How can a helical minibinder grip a surface that mixes oily side chains with charged and polar loops? The site considered here, on an RRM domain-containing protein from Laurasiatheria, offers a methionine-rich helix bordered by loops that carry acidic, basic, amide and hydrophobic groups. Covering nonpolar atoms is generally favorable, while polar atoms that give up their water need new partners.

The target sequence is: RPPDLPLEKPVPDYLPNYILFLNNLPEETNKMMLSMLFNQFPGFKEVHLVPGRHDIAFVEFENDGQARAARDALQGFKITPSHAMKITYAKK

The 88-residue starting binder is: GPEEVVREAAKLGKSPRARILYVAIALRLYLLRIMAMPSRRARARSLRRVIRFLSGRLKKLDPKSPEGKSIASIIEEAEDLLAEVAAQ

Backbone model:
């Protein structure tokens, strides 16, 4: 009998999108820290934290080209020596 | 310079651990800005300044502490970038 809800799956890397999904964030991460990092890129709009999940966040850009540029530049960025940030596209 | 980057970032932290995170983020952002500079000589000069500053700071820290580990990691990254610039 199949379960009513899917089992947890690996984090997918969806099609290019203007919203980035951040993973592997250290516990002390907050909106200001991520804004300091992403504000240097053209088109940065906002950081969205997920209540109850310190390890993830979303970052919104004006368009997918700008989001792609930021993703490529910051992929694997070490917020701490043990936390290399993983950046994928959010689901549309 | 790197001195101002550390000073301003540290003001944002309400706890010692938060200040370490803010400083680390700001310094790595500064390294990204250095690498965006058009002049190879300016990139190399700026990287050497960061390495000198952070190395001096690290000498005053416990190398096993969170701050010491964070600073040491950033020095290594800056040294790798400087080697890349020098190989151009």
């Amino acid at each position: 009998r199949p379960p009513d809800l899917p089992l947890e799956k690996p984090v997918p890397d969806y099609l290019p999108n203007y919203i980035l999904f951040l993973n592997n964030l250290p516990e002390e991460t907050n909106k200001m820290m991520l804004s300091m990092l992403f504000n240097q890129f053209p088109g940065f709009k906002e950081v969205h934290l997920v209540p109850g999940r310190h390890d993830i966040a979303f970052v919104e850009f004006e368009n997918d080209g700008q989001a792609r540029a930021a993703r490529d530049a910051l992929q694997g960025f070490k917020i701490t020596p043990s936390h290399a940030m993983k950046i994928t596209y959010a689901k549309k | 310079g790197p001195e101002e980057v550390v000073r301003e970032a540290a003001k944002l932290g309400k706890s010692p651990r938060a200040r370490i995170l803010y400083v680390a983020i700001a310094l790595r952002l500064y390294l990204l800005r250095i690498m965006a500079m058009p002049s190879r000589r300016a990139r190399a000069r700026s990287l050497r300044r960061v390495i000198r500053f952070l190395s001096g700071r690290l000498k005053k820290l416990d190398p096993k502490s969170p701050e010491g580990k964070s600073i040491a990691s950033i020095i290594e990254e800056a040294e790798d970038l400087l080697a890349e610039v020098a190989a151009q």

All structures and outcomes here are computed, and none has been checked by experiment. Each trial makes replacements in the template, the best binder so far.

Problem 1. The starting binder has no reliably modelled position on the target, so the partners of its Y22, in helix 2, are unknown. What does Y22->F do?

Solution. It is predicted to be neutral, and the template stays. Removing the hydroxyl leaves the placement just as uncertain.

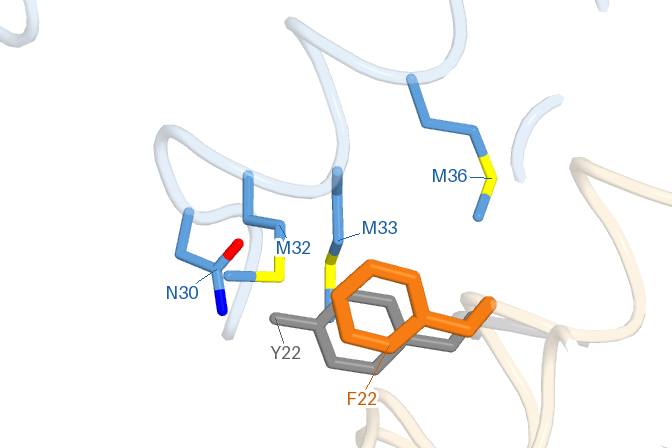
Y22->F near target N30, M32, M33 and M36, with the old side chain gray, the new one orange and target residues blue. Throughout, dashed lines are the polar contacts of just the one model drawn; the text counts only contacts that most of the models share.

Problem 2. Binder L32, farther along helix 2, also has no assignable partners. How does L32->K fare?

Solution. It scores below the template and is dropped. A charge replaces a hydrocarbon, but without a dependable complex the loss cannot be traced to any contact.

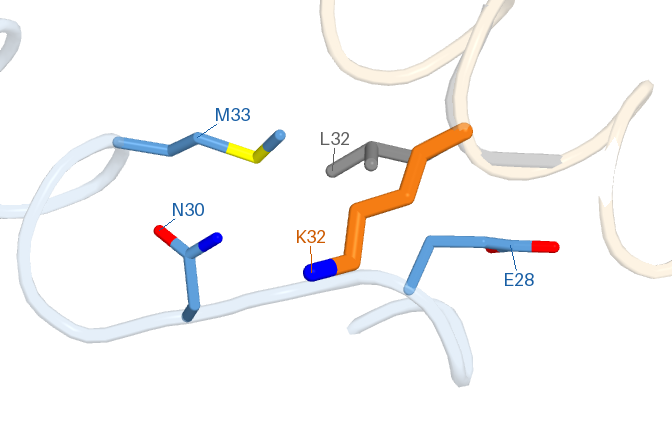
L32->K near target E28, N30 and M33, with the old binder overlaid on the new pose.

Problem 3. What follows from R17->K and L21->K, two helix 2 replacements at positions with undefined contacts?

Solution. The pair comes out behind in the prediction and is discarded. The binder's placement remains unresolved, and neither lysine can be blamed separately.

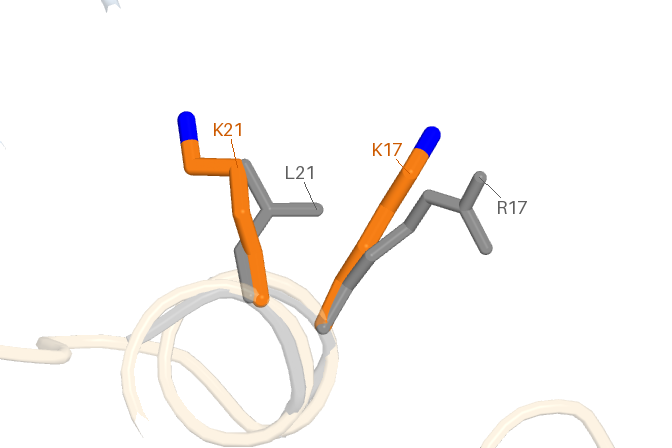
R17->K and L21->K, with the old binder overlaid on the new pose and no target residue close enough to draw.

Problem 4. L21->F with Y22->L moves an aromatic ring back one position in the still unplaced binder. Does this matter?

Solution. The variant is expected to be a weaker binder and is set aside. No trustworthy interface emerges to explain why.

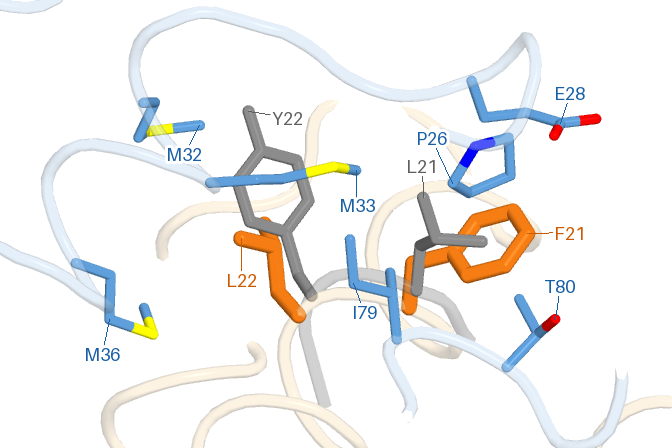
L21->F and Y22->L amid target P26, E28, M32, M33, M36 and I79.

Problem 5. Binder L21 still has no established partners. What is the effect of L21->M?

Solution. It is predicted to boost binding greatly, and this design becomes the template. The binder now takes a defined position, with M21 against target E28, M33 and I79. Methionine is about as large as leucine but unbranched and more flexible, so it probably threads between these residues where leucine cannot.

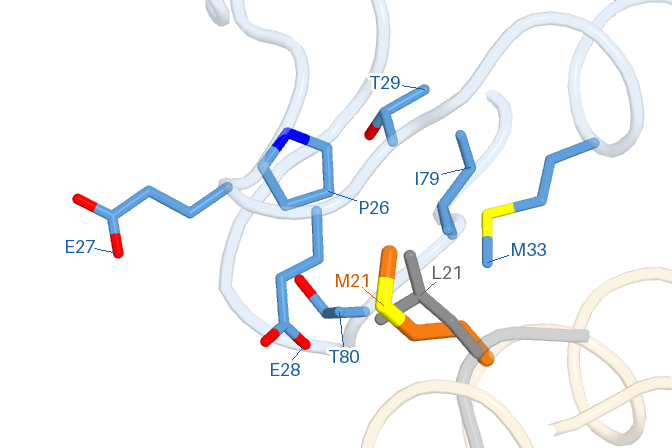
L21->M among target P26, E28, T29, M33 and I79.

Problem 6. In helix 2, binder I25 nestles against target M33, M36, L37 and I79. Binder R28 lies along target F77 and K78, hydrogen bonding to the latter's backbone. What happens with I25->W and R28->I?

Solution. This trial scores far below the template and is rejected. The complex is no longer reliably modelled. Tryptophan may overfill the hydrophobic patch, and isoleucine's side chain cannot donate arginine's hydrogen bond, but the two effects are not separated.

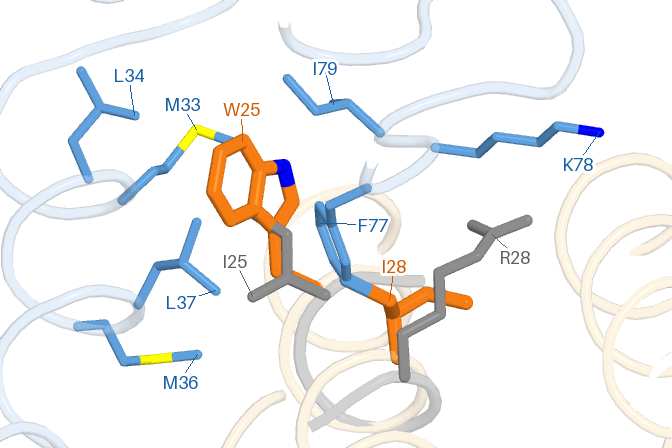
I25->W and R28->I beside target M33, M36, L37, F77, K78 and I79.

Problem 7. Binder Y22 now rests on target M32, M33 and M36. How does Y22->F fare in this setting?

Solution. The prediction is about level, so tyrosine stays. F22 covers the same methionines, suggesting that the ring supplies the useful contact. Binder M21 also reaches target P26, and binder L29 reaches target M36, without evident benefit.

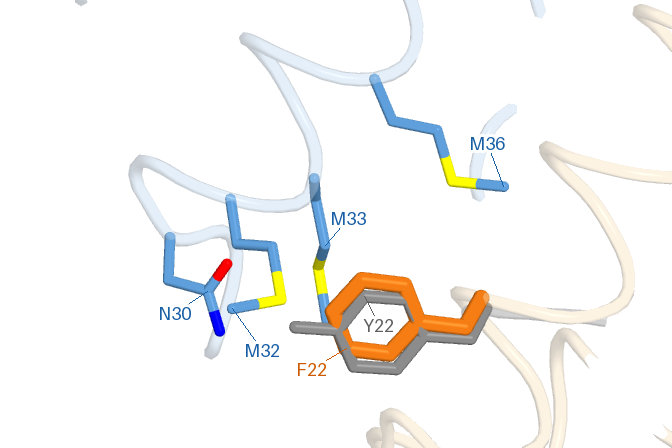
Y22->F beside target N30, M32, M33 and M36.

Problem 8. Y22->F, on those same methionines, is combined with Y30->H, at a helix 2 position with no persistent target contact. What results?

Solution. Together they are predicted to be neutral and are not kept. F22 preserves the ring's packing. Binder L29 and L32 pick up target M36 and F77 respectively, while binder M21 loses target I79, shifts that may offset one another.

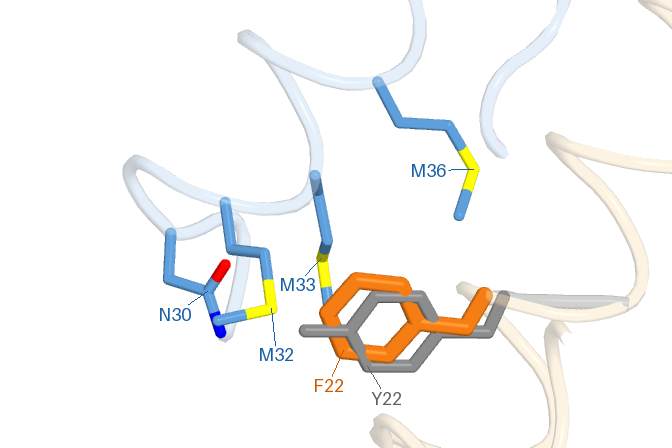
The Y22->F replacement of this pair, with target N30, M32, M33 and M36.

Problem 9. Binder A18, in helix 2, only grazes target E28 and M33. What does A18->E bring?

Solution. It is predicted to diminish binding, so alanine remains. The glutamate merely brushes target N30, and binder M21 loses contact with target I79. A larger, acidic group near target E28 may be repelled and nudge the helix out of position.

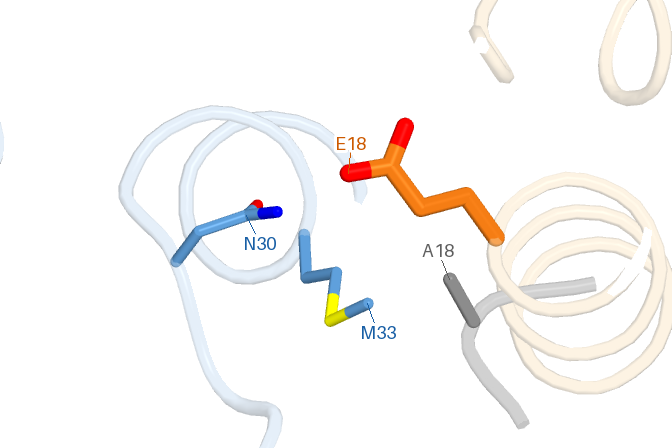
A18->E next to target N30 and M33.

Problem 10. Y22->E puts a carboxylate in place of the ring lying on target M32, M33 and M36. How does it compare?

Solution. It comes out far behind in the prediction and is dropped. The binder loses its defined placement. Since phenylalanine is tolerated here, the likely cause is the loss of a broad nonpolar face, along with a charge that methionines cannot compensate.

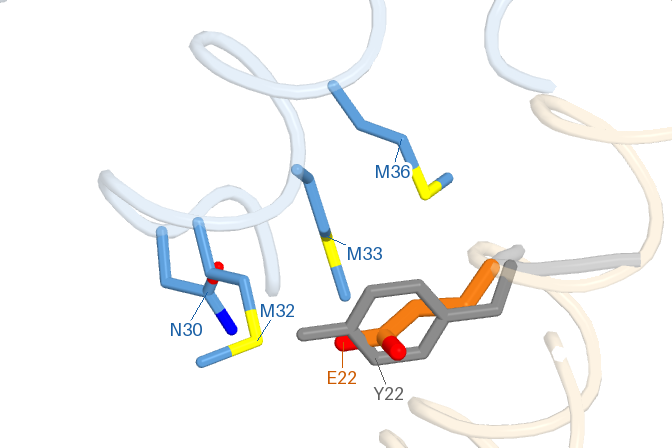
Y22->E with target N30, M32, M33 and M36.

Problem 11. Binder S55, in helix 3, makes no consistent contact with the target. Does S55->T change anything?

Solution. The variant scores alongside the template, which is retained. Threonine finds no lasting partner either, so its extra methyl group probably has little bearing on the interface.

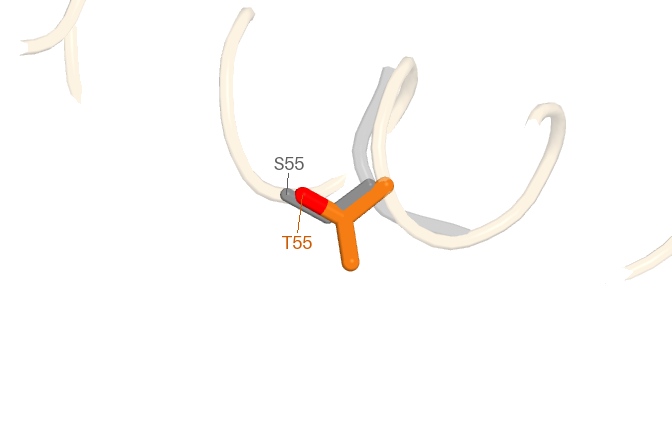
S55->T, with no target residue near enough to show.

Problem 12. Binder M21 fits against target E28, M33 and I79. What does M21->I do?

Solution. This replacement is predicted to be strongly deleterious and is rejected. No dependable complex remains. Isoleucine and the original leucine are both hydrophobic and both branched, which suggests that this position depends on shape as well as oiliness.

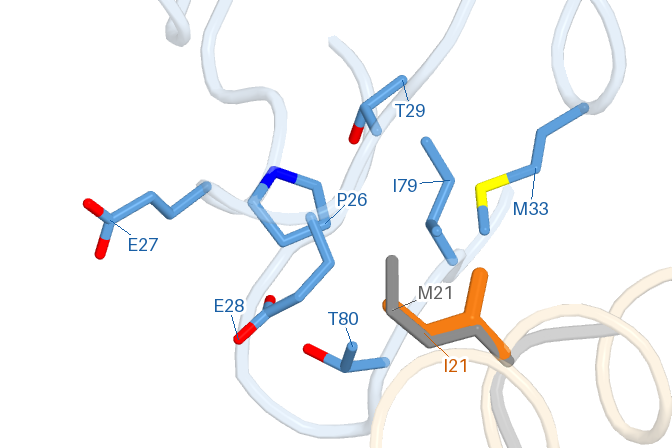
M21->I among target P26, E28, T29, M33 and I79.

Problem 13. Binder L32 lightly brushes target Q40, A73 and L74, while binder P66, in helix 4, has no regular target partner. What comes of L32->I with P66->E?

Solution. The pair scores above the template and is carried forward. I32 just skims target Q40, E66 gains no steady partner, and binder R17 loses a salt bridge to target E28. These contacts do not explain the gain, and neither replacement can be credited alone.

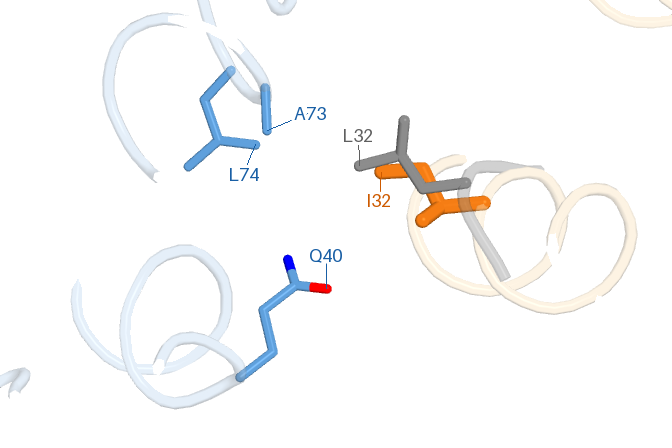
L32->I near target Q40, A73 and L74.

Problem 14. Binder M21 meets target E28, M33 and I79. Binder Y22 covers target M32, M33 and M36 and now hydrogen bonds to target N30. How do M21->I and Y22->Q fare together?

Solution. A much weaker binder is expected, and the template stands. The placement becomes uncertain. M21->I alone did similar damage in the previous template, so it may suffice here, leaving glutamine's share unknown.

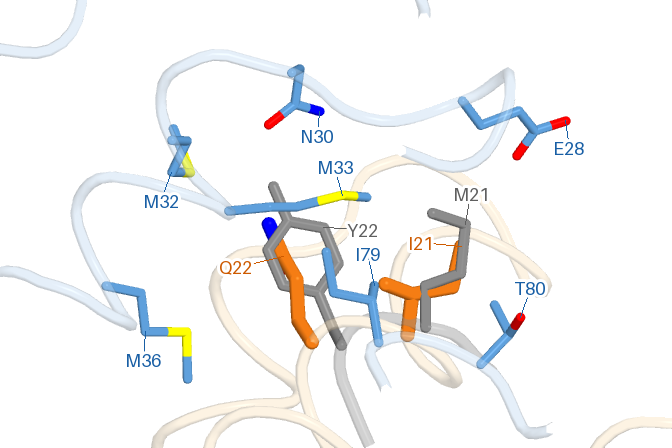
M21->I and Y22->Q beside target E28, N30, M32, M33, M36 and I79.

Problem 15. Binder I25 contacts target M33, M36, L37 and I79, and binder S70, in helix 4, just reaches target P81. What follows from I25->Y and S70->M?

Solution. They are predicted to diminish binding sharply and are discarded. The interface can no longer be modelled with confidence. Both trials with an aromatic at position 25 end this way, hinting at crowding, although each includes a second replacement.

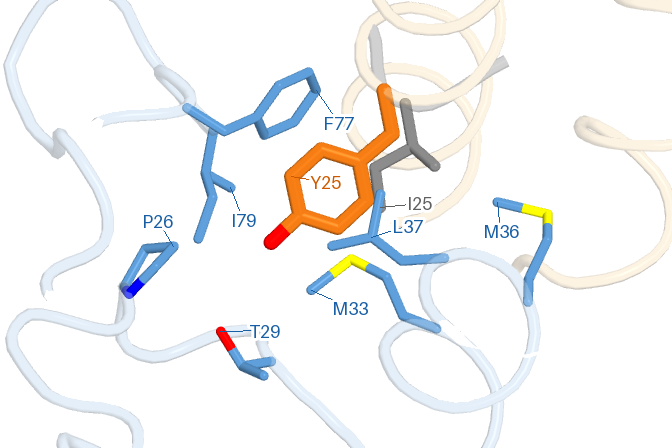
I25->Y amid target M33, M36, L37, F77 and I79.

Problem 16. Binder E77, in helix 4, has no sustained target contact. E77->D shortens it by one methylene. What is the result?

Solution. The replacement is predicted to be beneficial and enters the template. D77 has no steady target partner either, but binder R17 regains its salt bridge to target E28 and binder L29 meets target F77, while binder L12 leaves target M36. An indirect adjustment of the binder's seating is plausible, though its mechanism is unclear.

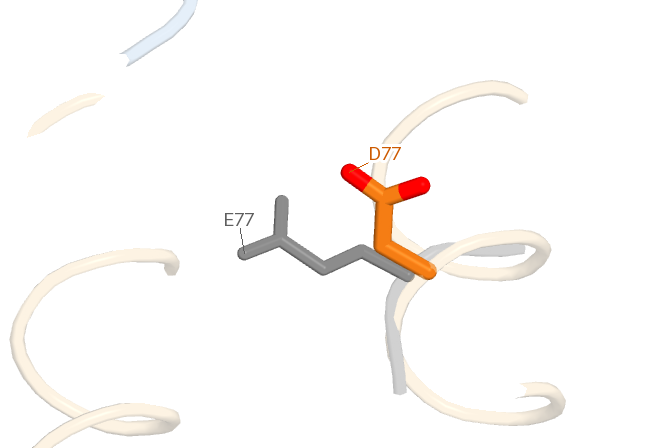
E77->D, with no target residue within drawing range.

Problem 17. Binder S46, in helix 3, lacks a stable target contact, and binder K69, in helix 4, grazes target P81. What do S46->L and K69->L do?

Solution. The prediction is essentially unchanged, and neither is adopted. The leucines engage the target no more than their predecessors, so they probably bury little extra surface. The salt bridge from binder R17 to target E28 disappears at no apparent cost.

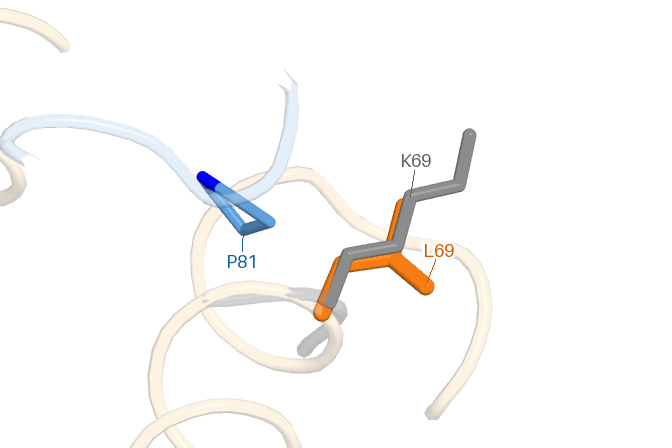
K69->L near target P81.

Problem 18. Binder Y22 has both its hydrogen bond to target N30 and its packing against target M32, M33 and M36. What does Y22->F do now?

Solution. It is predicted to be neutral, and the template keeps tyrosine. F22 retains the methionine contacts but loses the hydrogen bond, while binder L12 gains target M32. The hydroxyl seems dispensable, perhaps because water can satisfy target N30 equally well.

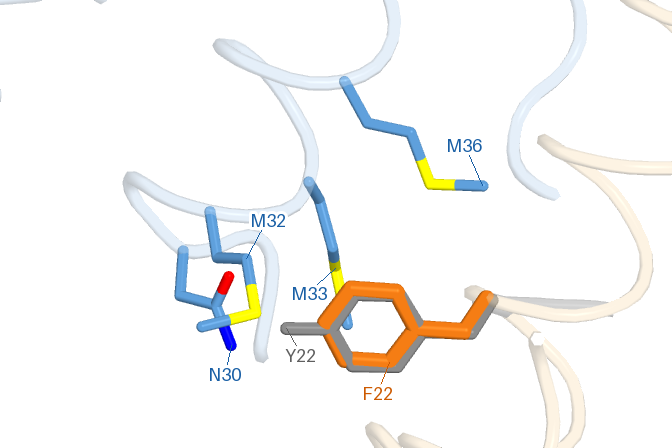
Y22->F alongside target N30, M32, M33 and M36.

Problem 19. Binder M21 is now surrounded by target P26, E28, T29, M33 and I79. How does M21->W compare?

Solution. It scores far below the template and is not kept. The binder again has no reliable placement. A rigid indole probably cannot enter the space that a slender methionine occupies.

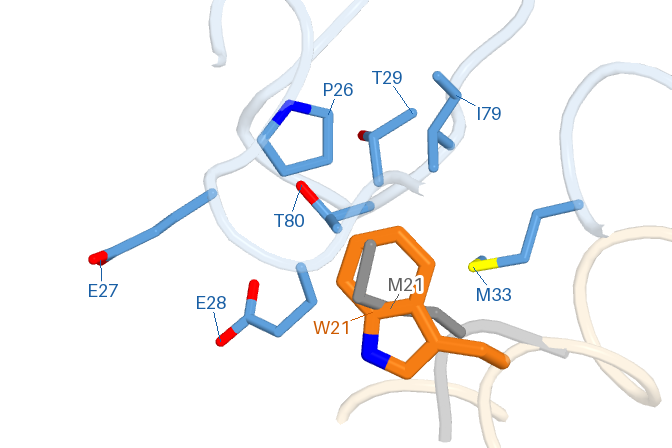
M21->W among target P26, E28, T29, M33 and I79.

The best design overall is the template from trial 16, carrying L21->M, L32->I, P66->E and E77->D. It comes out far ahead of the start in the prediction, with a confidently modelled interface.

Its sequence is: GPEEVVREAAKLGKSPRARIMYVAIALRLYLIRIMAMPSRRARARSLRRVIRFLSGRLKKLDPKSEEGKSIASIIEDAEDLLAEVAAQ

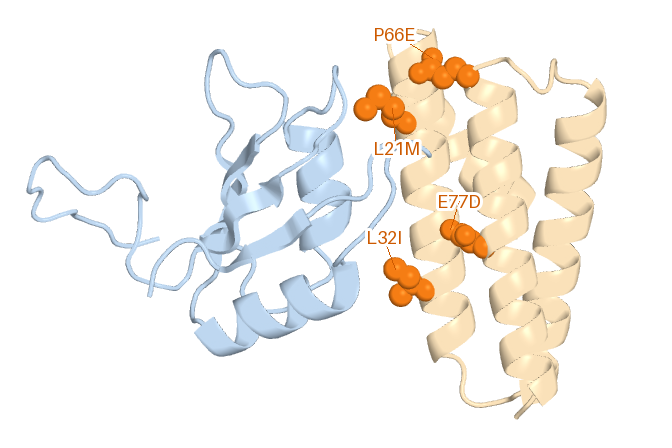
The whole final complex, with the target pale blue, the binder pale orange and side chains that differ from the start as orange spheres.

For this target, the predictions favor a binder that lays the nonpolar face of helix 2 across the methionine-rich patch. The clearest preference is for flexible, unbranched methionine at binder position 21, between target P26, E28, T29, M33 and I79. Position 22 favors a ring over target M32, M33 and M36, with tyrosine and phenylalanine about equal. Binder I25, L29 and I32 extend the aliphatic surface over target M33, M36, L37, F77 and I79, although their individual contributions are not isolated.

Around this core, binder R17 and R28 hydrogen bond to the backbones of target E27 and K78 respectively, and binder S70 and S73 rest against target P81. The salt bridge from binder R17 to target E28 does not consistently track the outcome. The predictions disfavor branched or bulky residues at binder position 21 and glutamate at 18 or 22. Less certainly, they also disfavor large aromatics at 25 and the loss of arginine at 28.